# Side-chain replacements in a minibinder against a cupin domain protein

The starting design is a 67-residue minibinder whose two helices, joined by a short loop, lie against a cupin domain-containing protein from Pseudomonadota. Every structure and effect described here is computed, with nothing measured in a laboratory.

Target sequence, possibly one domain of the protein: MAMVGTELKALRTRRGLGLRELAARSGVSHSAISLIERERMSPSVDTLGAILGALGTTLSSFFAELESGQPSRPFYRADELVEIGRPDRVSYRLVGMDYPNRRMLMLAERYAPGAATEASVTHRAEEAGIVTRGAVEVTVGERQAVLRAGDAYYFDSQQPHRFRNVDPGVSEIVSAITPPTY

Starting binder sequence: DPLIESLRPYIRELRRELARIQADGPAHDVAEVYTELEGAAGLLRFAEREARRRGGDDDDDDDDDDD

Modelled complex:
Amino acid sequence: MAMVGTELKALRTRRGLGLRELAARSGVSHSAISLIERERMSPSVDTLGAILGALGTTLSSFFAELESGQPSRPFYRADELVEIGRPDRVSYRLVGMDYPNRRMLMLAERYAPGAATEASVTHRAEEAGIVTRGAVEVTVGERQAVLRAGDAYYFDSQQPHRFRNVDPGVSEIVSAITPPTY
Amino acid sequence: DPLIESLRPYIRELRRELARIQADGPAHDVAEVYTELEGAAGLLRFAEREARRRGGDDDDDDDDDDD
């Protein structure tokens, strides 16, 4: 793996960590880390994951760095948005799945007639959105409102929240979350 | 290659987890698993390409079907 070990060394060096310190944090011996960095040993995904965790990053972010010589693209066609929801209920289409080191999450949301979200686990984030079509009942904590096209919300995601389509047709929201939880 | 061999079952497990949580899970959990799956799959393709380049003597898949 000519690029994996080289990129790991670059990352450790940017973080200012010595091999002994990274070994202590990761539980991987410093000799194993040295061999991996020198492309003399290929790690398992578990070993790589432990090293990356100690460096404060993830496998997906690491792979994005491996491709970092490629220009990020500024434009996404509608068919390039990635569906991460359920298209027949509440569809969530993510903008920029492949954008390196994202610091925000943006979604095109579509609610089928009668669709509603379930109460979700809380996250340490802020989220905001604008209803672009239809009408959506939004519940945040004990507060509730019906938002129509042009109306918006902004709240702390640590509060329980639920969205329900109250339009007889489709409702749509463009939403953003920061920091991205994924 | 230990990375390649460990990535395959890891990716399979992520696919199973994604299928489970897509049915009833919250969207942010789906996105987290999906992002990790995309990264792992990308890394596997990268590692396989590098292994073929270095290993040349194992034959590129010439005109035959891939094994």
């Amino acid at each position: 793996m000519a690029m994996v070990g080289t990129e790991l060394k670059a990352l450790r060096t940017r973080r200012g960590l010595g091999l002994r310190e990274l070994a202590a944090r990761s539980g991987v011996s410093h000799s194993a880390i040295s061999l991996i960095e020198r492309e003399r040993m290929s790690p398992s995904v578990d070993t790589l994951g432990a090293i990356l965790g100690a460096l404060g990053t993830t496998l997906s972010s690491f792979f994005a760095e491996l491709e970092s010589g490629q220009p990020s693209r500024p434009f996404y066609r509608a068919d390039e948005l990635v569906e991460i929801g359920r298209p027949d209920r509440v569809s969530y289409r993510l903008v920029g799945m492949d954008y390196p080191n994202r610091r925000m999450l943006m979604l095109a949301e579509r609610y089928a007639p009668g669709a509603a979200t379930e109460a979700s686990v809380t996250h340490r984030a802020e989220e905001a959105g604008i209803v672009t079509r239809g009408a959506v009942e939004v519940t945040v904590g004990e507060r509730q409102a019906v938002l129509r096209a042009g109306d918006a919300y902004y709240f702390d995601s640590q509060q329980p929240h639920r969205f329900r389509n109250v339009d007889p047709g489709v409702s749509e929201i463009v939403s953003a979350i920061t920091p991205p939880t994924y | 290659d230990p990375l390649i061999e460990s990535l395959r079952p890891y990716i399979r497990e992520l696919r199973r987890e994604l299928a489970r949580i897509q049915a009833d899970g919250p969207a942010h959990d789906v996105a987290e698993v999906y992002t990790e799956l995309e990264g792992a799959a990308g890394l596997l393709r990268f590692a396989e390409r590098e292994a073929r380049r270095r290993g040349g003597d194992d034959d590129d898949d010439d005109d035959d079907d891939d094994d």

The binder's N-terminus and first helix rest on target residues Ser42 to Val45. Its second helix begins beside target Tyr92, His123 and Tyr182, crosses target Met97, and reaches a hydrophobic patch formed by target Leu59, Phe63 and Leu66. Each step makes two replacements in the baseline, meaning the best binder so far, which at first is the starting design.

1. Glu32Leu + Gly39Val. Glu32 lies against target Thr181 and Tyr182, while Gly39 only grazes target Ser60 and Phe63. The pair is predicted to be harmless but brings no gain, so the baseline stays. In a shifted pose, Val39 meets target Leu59, Ser60 and Phe63, while Leu32 keeps only target Thr181. New contacts, including a salt bridge from binder Asp24 to target Arg89, may offset the packing lost at target Tyr182.

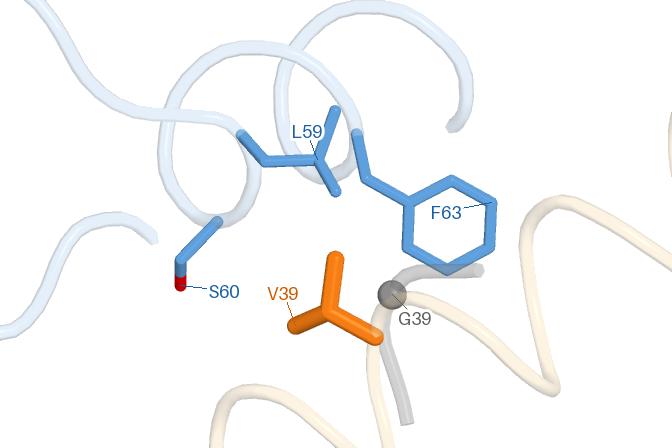
Gly39Val beside target Leu59, Ser60 and Phe63, with the old residue gray, the new one orange and the target's residues blue. These views use one predicted model apiece and draw its polar contacts as dashes; only those that persist from model to model count as bonds in the text.

2. Gly42Ser + Arg54Glu. Both original residues make marginal contact, Gly42 with target Phe63 and Arg54 with target Met1 and Ala2. This step is predicted to be harmful and is discarded. Binder Ser42 and Phe46 both gain packing against target Phe63, and Glu54 stays peripheral, so the contacts do not explain the decline.

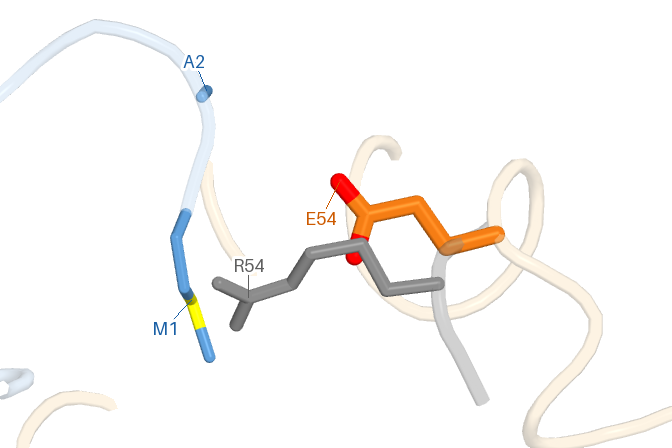
Arg54Glu near target Met1 and Ala2.

3. Leu3Ala + Ala31Gly. Leu3 rests on target Val45 and shares a backbone hydrogen bond with target Pro43; Ala31 sits against target Ile84 and Tyr182. Predicted to be very harmful, the pair is dropped. No reliable pose emerges. Both replacements remove nonpolar surface, and glycine tends to weaken a helix, so either could be responsible.

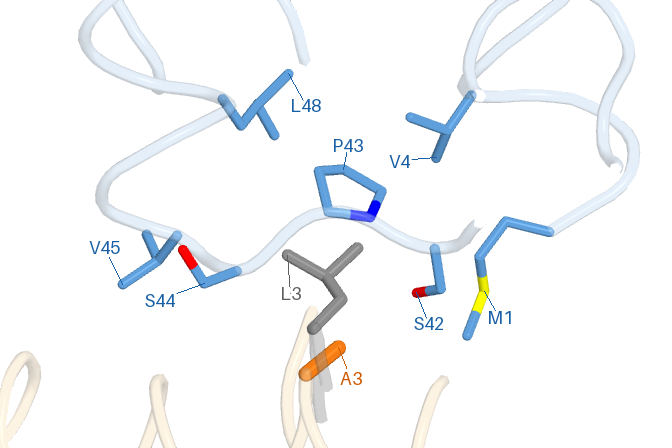
Leu3Ala laid onto the baseline pose, near target Pro43, Val45 and Leu48.

4. Leu3Asn + Glu36Tyr. Leu3 covers target Val45, whereas Glu36 scarcely reaches target Leu59 and Ser60. The combination is predicted to be severely harmful, and the baseline stands. The binder cannot be placed with confidence. Polar asparagine may suit the hydrophobic site poorly, although the bulky tyrosine could also contribute.

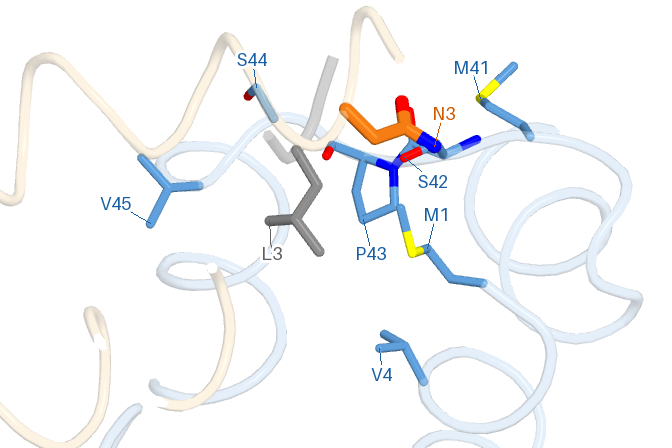
Leu3Asn laid onto the baseline pose, near target Val4, Pro43 and Val45.

5. Leu3Phe + Leu43Glu. The two leucines occupy separate sites, Leu3 on target Val45 and Leu43 on target Leu59 and Phe63. Replacing them is predicted to be very harmful, so both stay. The variant has no dependable pose. A charge facing a hydrophobic patch is a plausible cost, and the rigid ring at position 3 may be another.

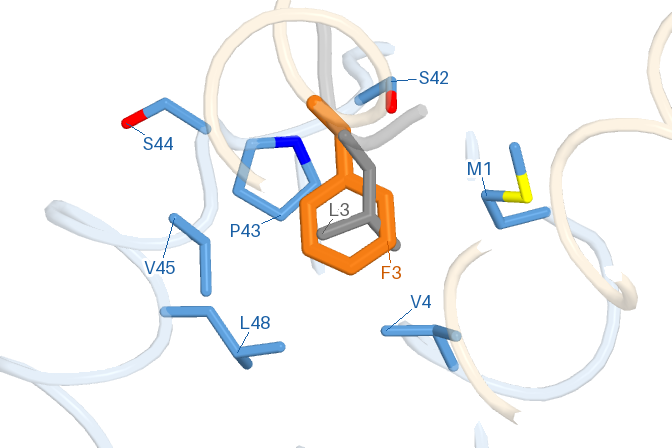
Leu3Phe laid onto the baseline pose, near target Pro43, Val45 and Leu48.

6. Leu3Phe + Ala27Glu. Leu3 contacts target Pro43 and Val45, and Ala27 lies against target Tyr92. A strongly harmful effect is predicted, and neither replacement is kept. The pose is again uncertain. Phenylalanine is common to this step and the previous one, but each also puts a charge at a packing position, so the ring's own effect is unresolved.

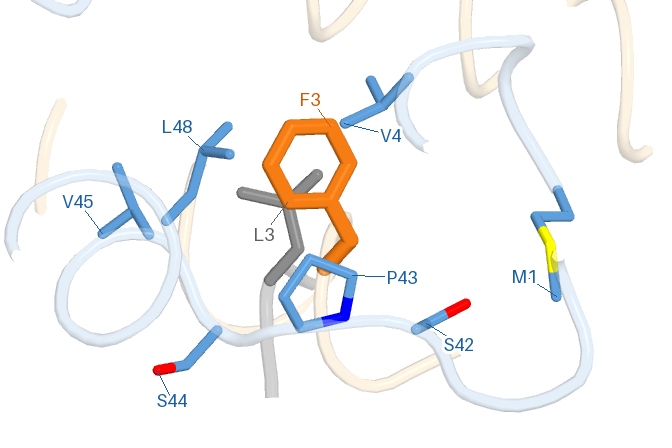
Leu3Phe with target Val4, Pro43, Val45 and Leu48.

7. Ala31Glu + Glu36Gly. Ala31 is tucked against target Ile84 and Tyr182, and Glu36 skims target Leu59 and Ser60. The pair is predicted to be very harmful and is set aside. Without a trustworthy pose, the cause can only be inferred: Glu31 may bury a charge among nonpolar groups, while Gly36 may loosen the helix.

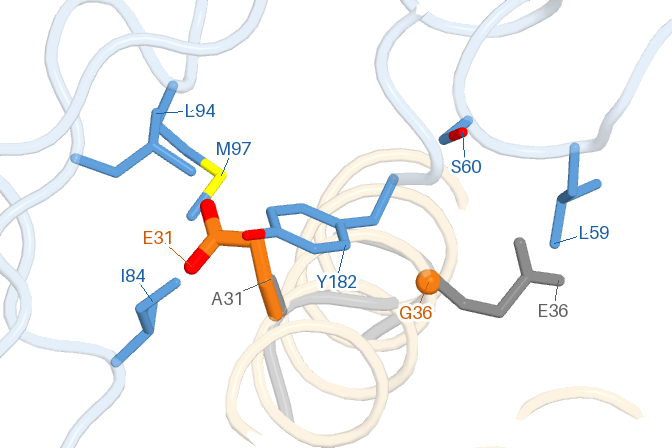
Ala31Glu + Glu36Gly laid onto the baseline pose, near target Leu59, Ser60, Ile84 and Tyr182.

8. Ser6Gly + Val30Ala. Ser6 touches target Ser44 and Val45 and hydrogen-bonds to the latter's backbone; Val30 just brushes target Ile84. Shortening both is predicted to be severely harmful, leaving the baseline unchanged. No clear binding arrangement results. Glycine lacks the hydroxyl that makes the hydrogen bond, a likely cost, though the valine's loss may matter too.

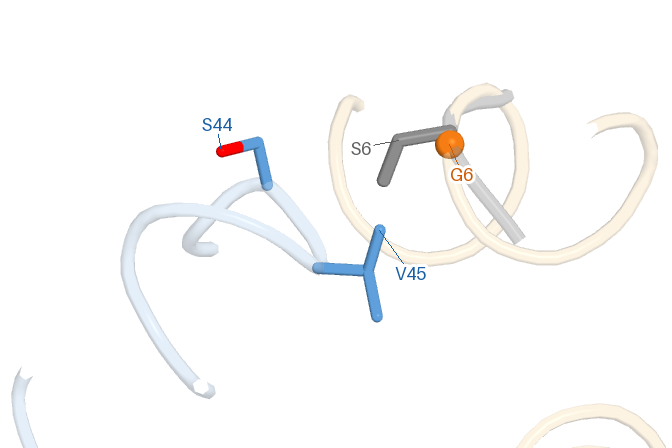
Ser6Gly laid onto the baseline pose, beside target Ser44 and Val45.

9. Asp24Trp + Phe46Ser. Asp24, in the binder's loop, makes slight contact with target Arg86, and Phe46 leans on target Leu66. The step is predicted to be very harmful and is rejected. The binder's placement is unreliable. Serine may give up useful hydrophobic contact, or the short loop may accommodate tryptophan poorly.

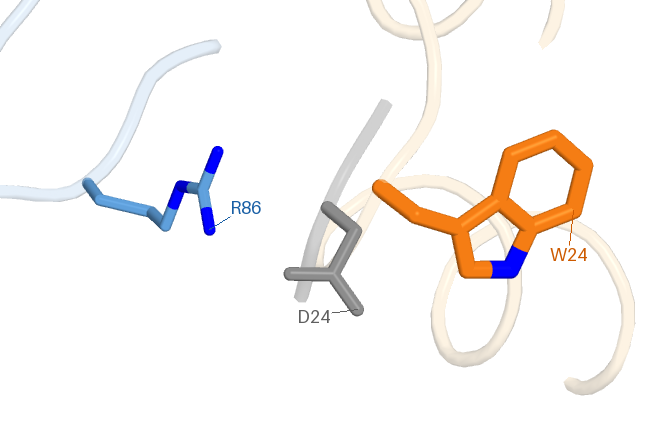
Asp24Trp laid onto the baseline pose, beside target Arg86.

10. Asp1Thr + Glu36Leu. Asp1 hydrogen-bonds to target Ser42, while Glu36 lies at the fringe of target Leu59 and Ser60. Together the replacements are predicted to be very harmful, and they are dropped. There is no firm pose to explain so large an effect. Aspartate may support the start of the first helix, or position 36 may need its charge.

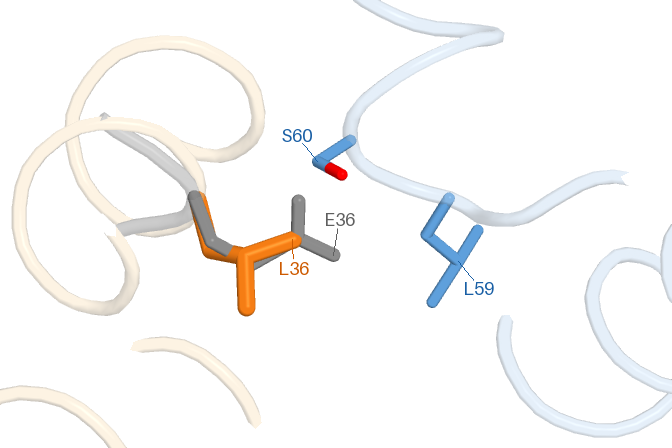
Glu36Leu beside target Leu59 and Ser60.

11. Ser6Met + Ala27Trp. Ser6 bonds to the backbone of target Val45, and Ala27 touches target Tyr92. Enlarging both is predicted to be strongly harmful, so the baseline holds. The complex cannot be modelled confidently. Methionine cannot reproduce the hydroxyl's bond, and tryptophan may be too large for its site.

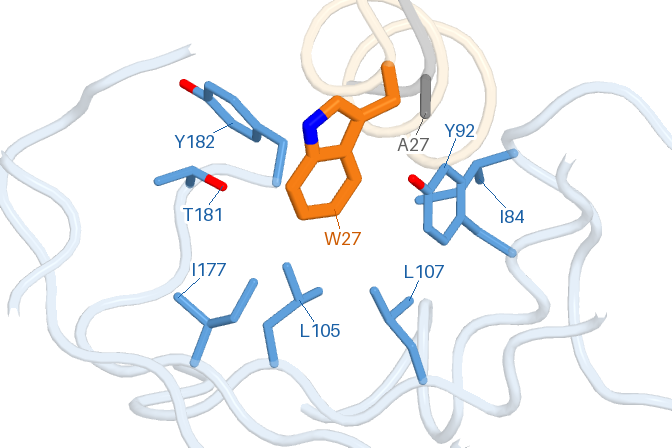
Ala27Trp among target Ile84, Tyr92, Leu107 and Tyr182.

12. Glu32Met + Gly42Ala. Glu32 contacts target Thr181 and Tyr182, and Gly42 lies just within reach of target Phe63. The predicted effect is harmful, and the pair is not kept. Met32 finds no consistent partner, while Ala42 adds no real packing. The lost contact may be the cause, although this step also shares the removal of Gly42 with step 2.

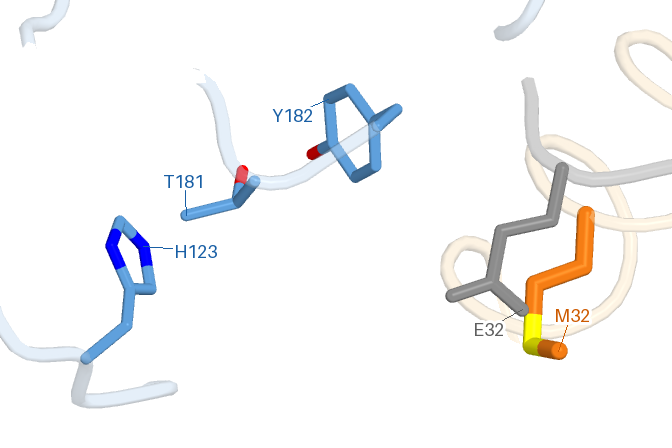
Glu32Met near target His123, Thr181 and Tyr182.

13. Leu3Ser + Gly39Tyr. Leu3 sits on target Val45, and Gly39 lightly touches target Ser60 and Phe63. This pair is predicted to be very harmful and is discarded. No credible pose is found. Serine removes hydrophobic bulk, and tyrosine may overfill a space that accepts valine in step 1.

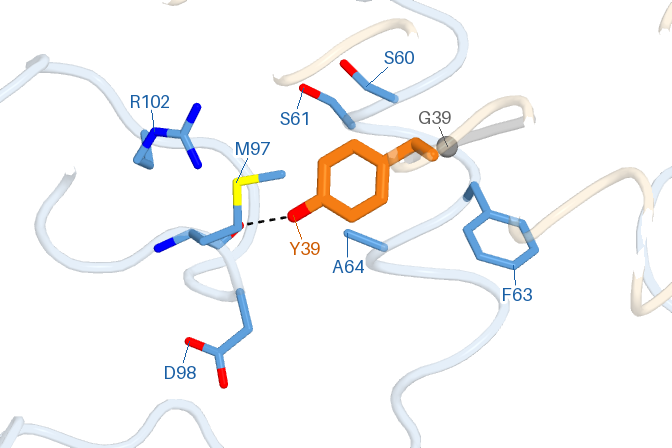
Gly39Tyr among target Ser60, Phe63, Met97 and Arg102.

14. His28Met + Glu36Asn. His28 lies among target Val121, His123 and Tyr182, hydrogen-bonding to that histidine; Glu36 grazes target Leu59 and Ser60. The change is predicted to be harmful, and the starting design remains the baseline. The pose shifts, neither new residue holds a steady contact, and binder Leu43 leaves target Phe63. Losing the polar bond at position 28 is a plausible cause.

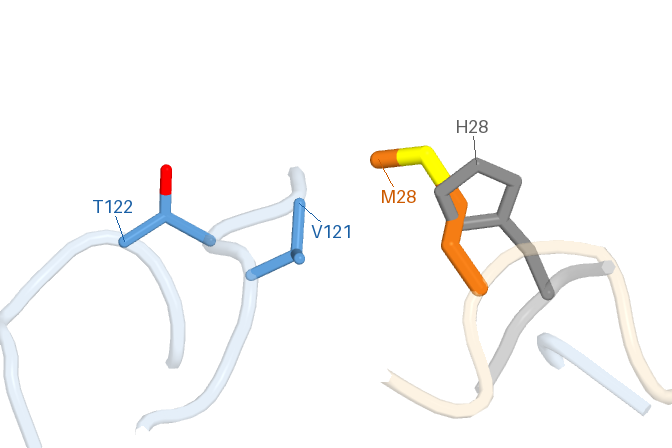
His28Met near target Val121 and Thr122, with the old binder laid onto the new pose.

15. Asp24Gly + Gly39Ala. Asp24 hardly engages target Arg86, and Gly39 is similarly loose against target Ser60 and Phe63. The pair is predicted to be helpful, and both replacements enter the baseline. Gly24 forms a backbone-to-backbone hydrogen bond with target Glu118, and Ala39 settles against target Leu59 and Ser60. Binder Gln22 and Gly25 gain hydrogen bonds to target Ile84 and Tyr92, respectively, although binder Ala31 loses target Tyr182. Glycine probably lets the loop turn closer to the target, while alanine may fill a small gap and steady the helix. Their shares cannot be separated.

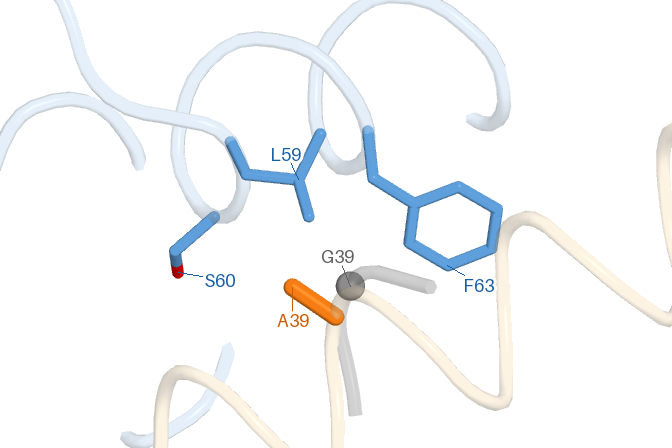
Gly39Ala beside target Leu59, Ser60 and Phe63.

16. His28Gln + Thr35Ile. In the new baseline, His28 hydrogen-bonds to target His123 and the backbone of target Pro180, and touches target Ile177, Thr181 and Tyr182. Thr35 contacts target Met97. Predicted to be helpful, these replacements are carried forward as well. Gln28 hydrogen-bonds to target His123 and Ser157 and lies against target Glu127 and Ile177. Ile35 spans target Leu94, Met97 and Tyr182, and binder Ala31 regains that tyrosine while losing target Leu105. Glutamine preserves polar bonding that methionine could not, and isoleucine suits its nonpolar neighbours, so either or both may supply the gain.

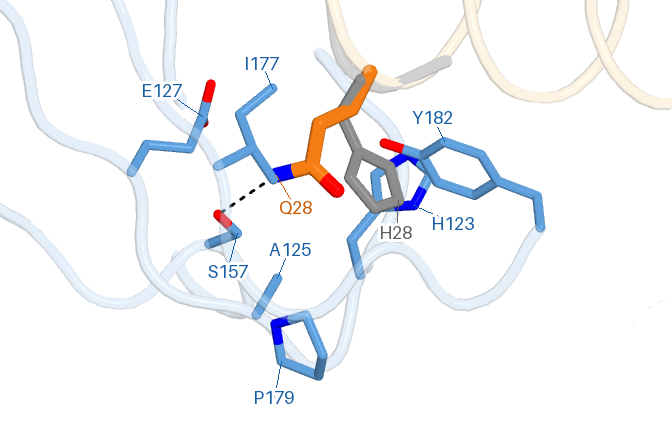
His28Gln among target His123, Glu127, Ser157 and Ile177.

17. Leu3Met + Ala27Leu. Leu3 covers target Val45 and bonds through its backbone to target Ser42 and Pro43. Ala27 touches target Tyr92 and makes a backbone hydrogen bond to it. The step is predicted to be harmful, so the baseline from step 16 stands. Met3 keeps the bond to target Pro43 but trades target Val45 for Val4. Leu27 meets target Gly85 and Tyr92, while the binder's loop exchanges its bonds to target Glu118 and Tyr92 for one to target Arg86. These new contacts apparently fail to repay the losses.

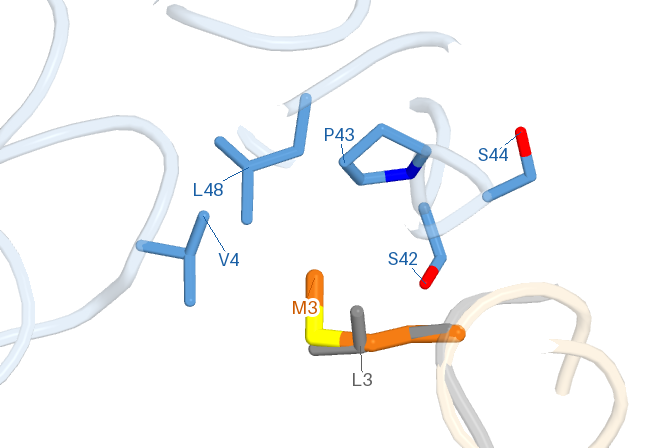
Leu3Met near target Val4, Ser42 and Pro43, with the old binder laid onto the new pose.

18. Ser6Gln + Ala31Met. Ser6 lies against target Ser44 and Val45, bonding to the valine's backbone, and Ala31 touches target Tyr182. The pair is predicted to be very harmful and is dropped. Met31 reaches target Ile84, Leu105, Leu107, Ile177 and Tyr182, but Gln6 keeps only target Ser44, and binder Leu3 loses its hold on target Ser42, Pro43 and Val45. Disruption at the first helix seems to outweigh the added packing, though either replacement could set it off.

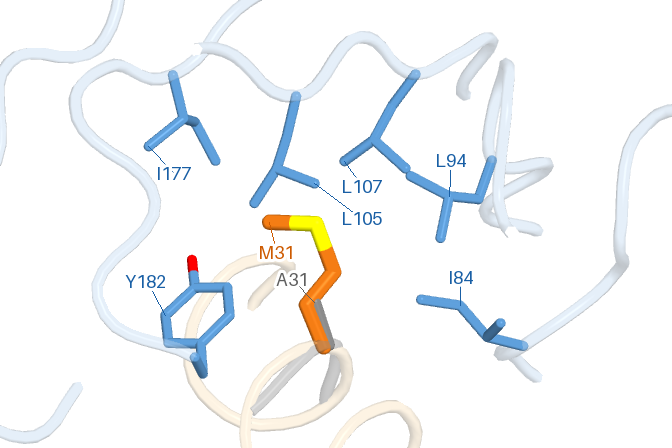
Ala31Met among target Ile84, Leu105, Leu107, Ile177 and Tyr182.

The best design overall carries Asp24Gly + His28Gln + Thr35Ile + Gly39Ala. Relative to the start, this set is predicted to be very helpful, and the interface is modelled with confidence.

Final binder sequence: DPLIESLRPYIRELRRELARIQAGGPAQDVAEVYIELEAAAGLLRFAEREARRRGGDDDDDDDDDDD

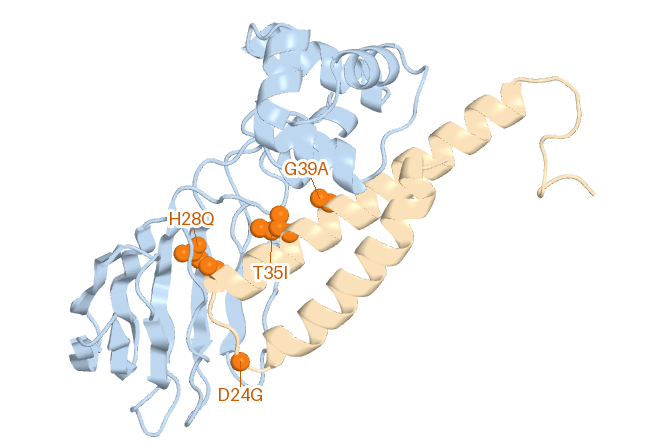
The final complex, with the target pale blue, the binder pale orange and the side chains that differ from the start as orange spheres.

Against this target, the predictions favor a binder that keeps its first helix on target Ser42 to Val45, using leucine at position 3 and a small hydrogen-bonding serine at position 6. In the loop they favor glycine at position 24, whose backbone reaches target Glu118. Along the second helix they favor polar glutamine at 28 for target His123 and Ser157, hydrophobic isoleucine at 35 for target Leu94, Met97 and Tyr182, and compact alanine at 39 for target Leu59 and Ser60. Binder Leu43 and Phe46 supply nonpolar cover for target Phe63 and Leu66.

Because every replacement comes with a partner, preferences at single positions remain inferences. With that limit, the predictions favor leaving binder Asp1, Leu3, Ser6, Glu36 and Gly42 in place and keeping alanine at 27 and 31. They weigh against bulk or charge at those two alanines, a nonpolar side chain at 28, a large ring at 24 or 39, and polar side chains at 43 and 46.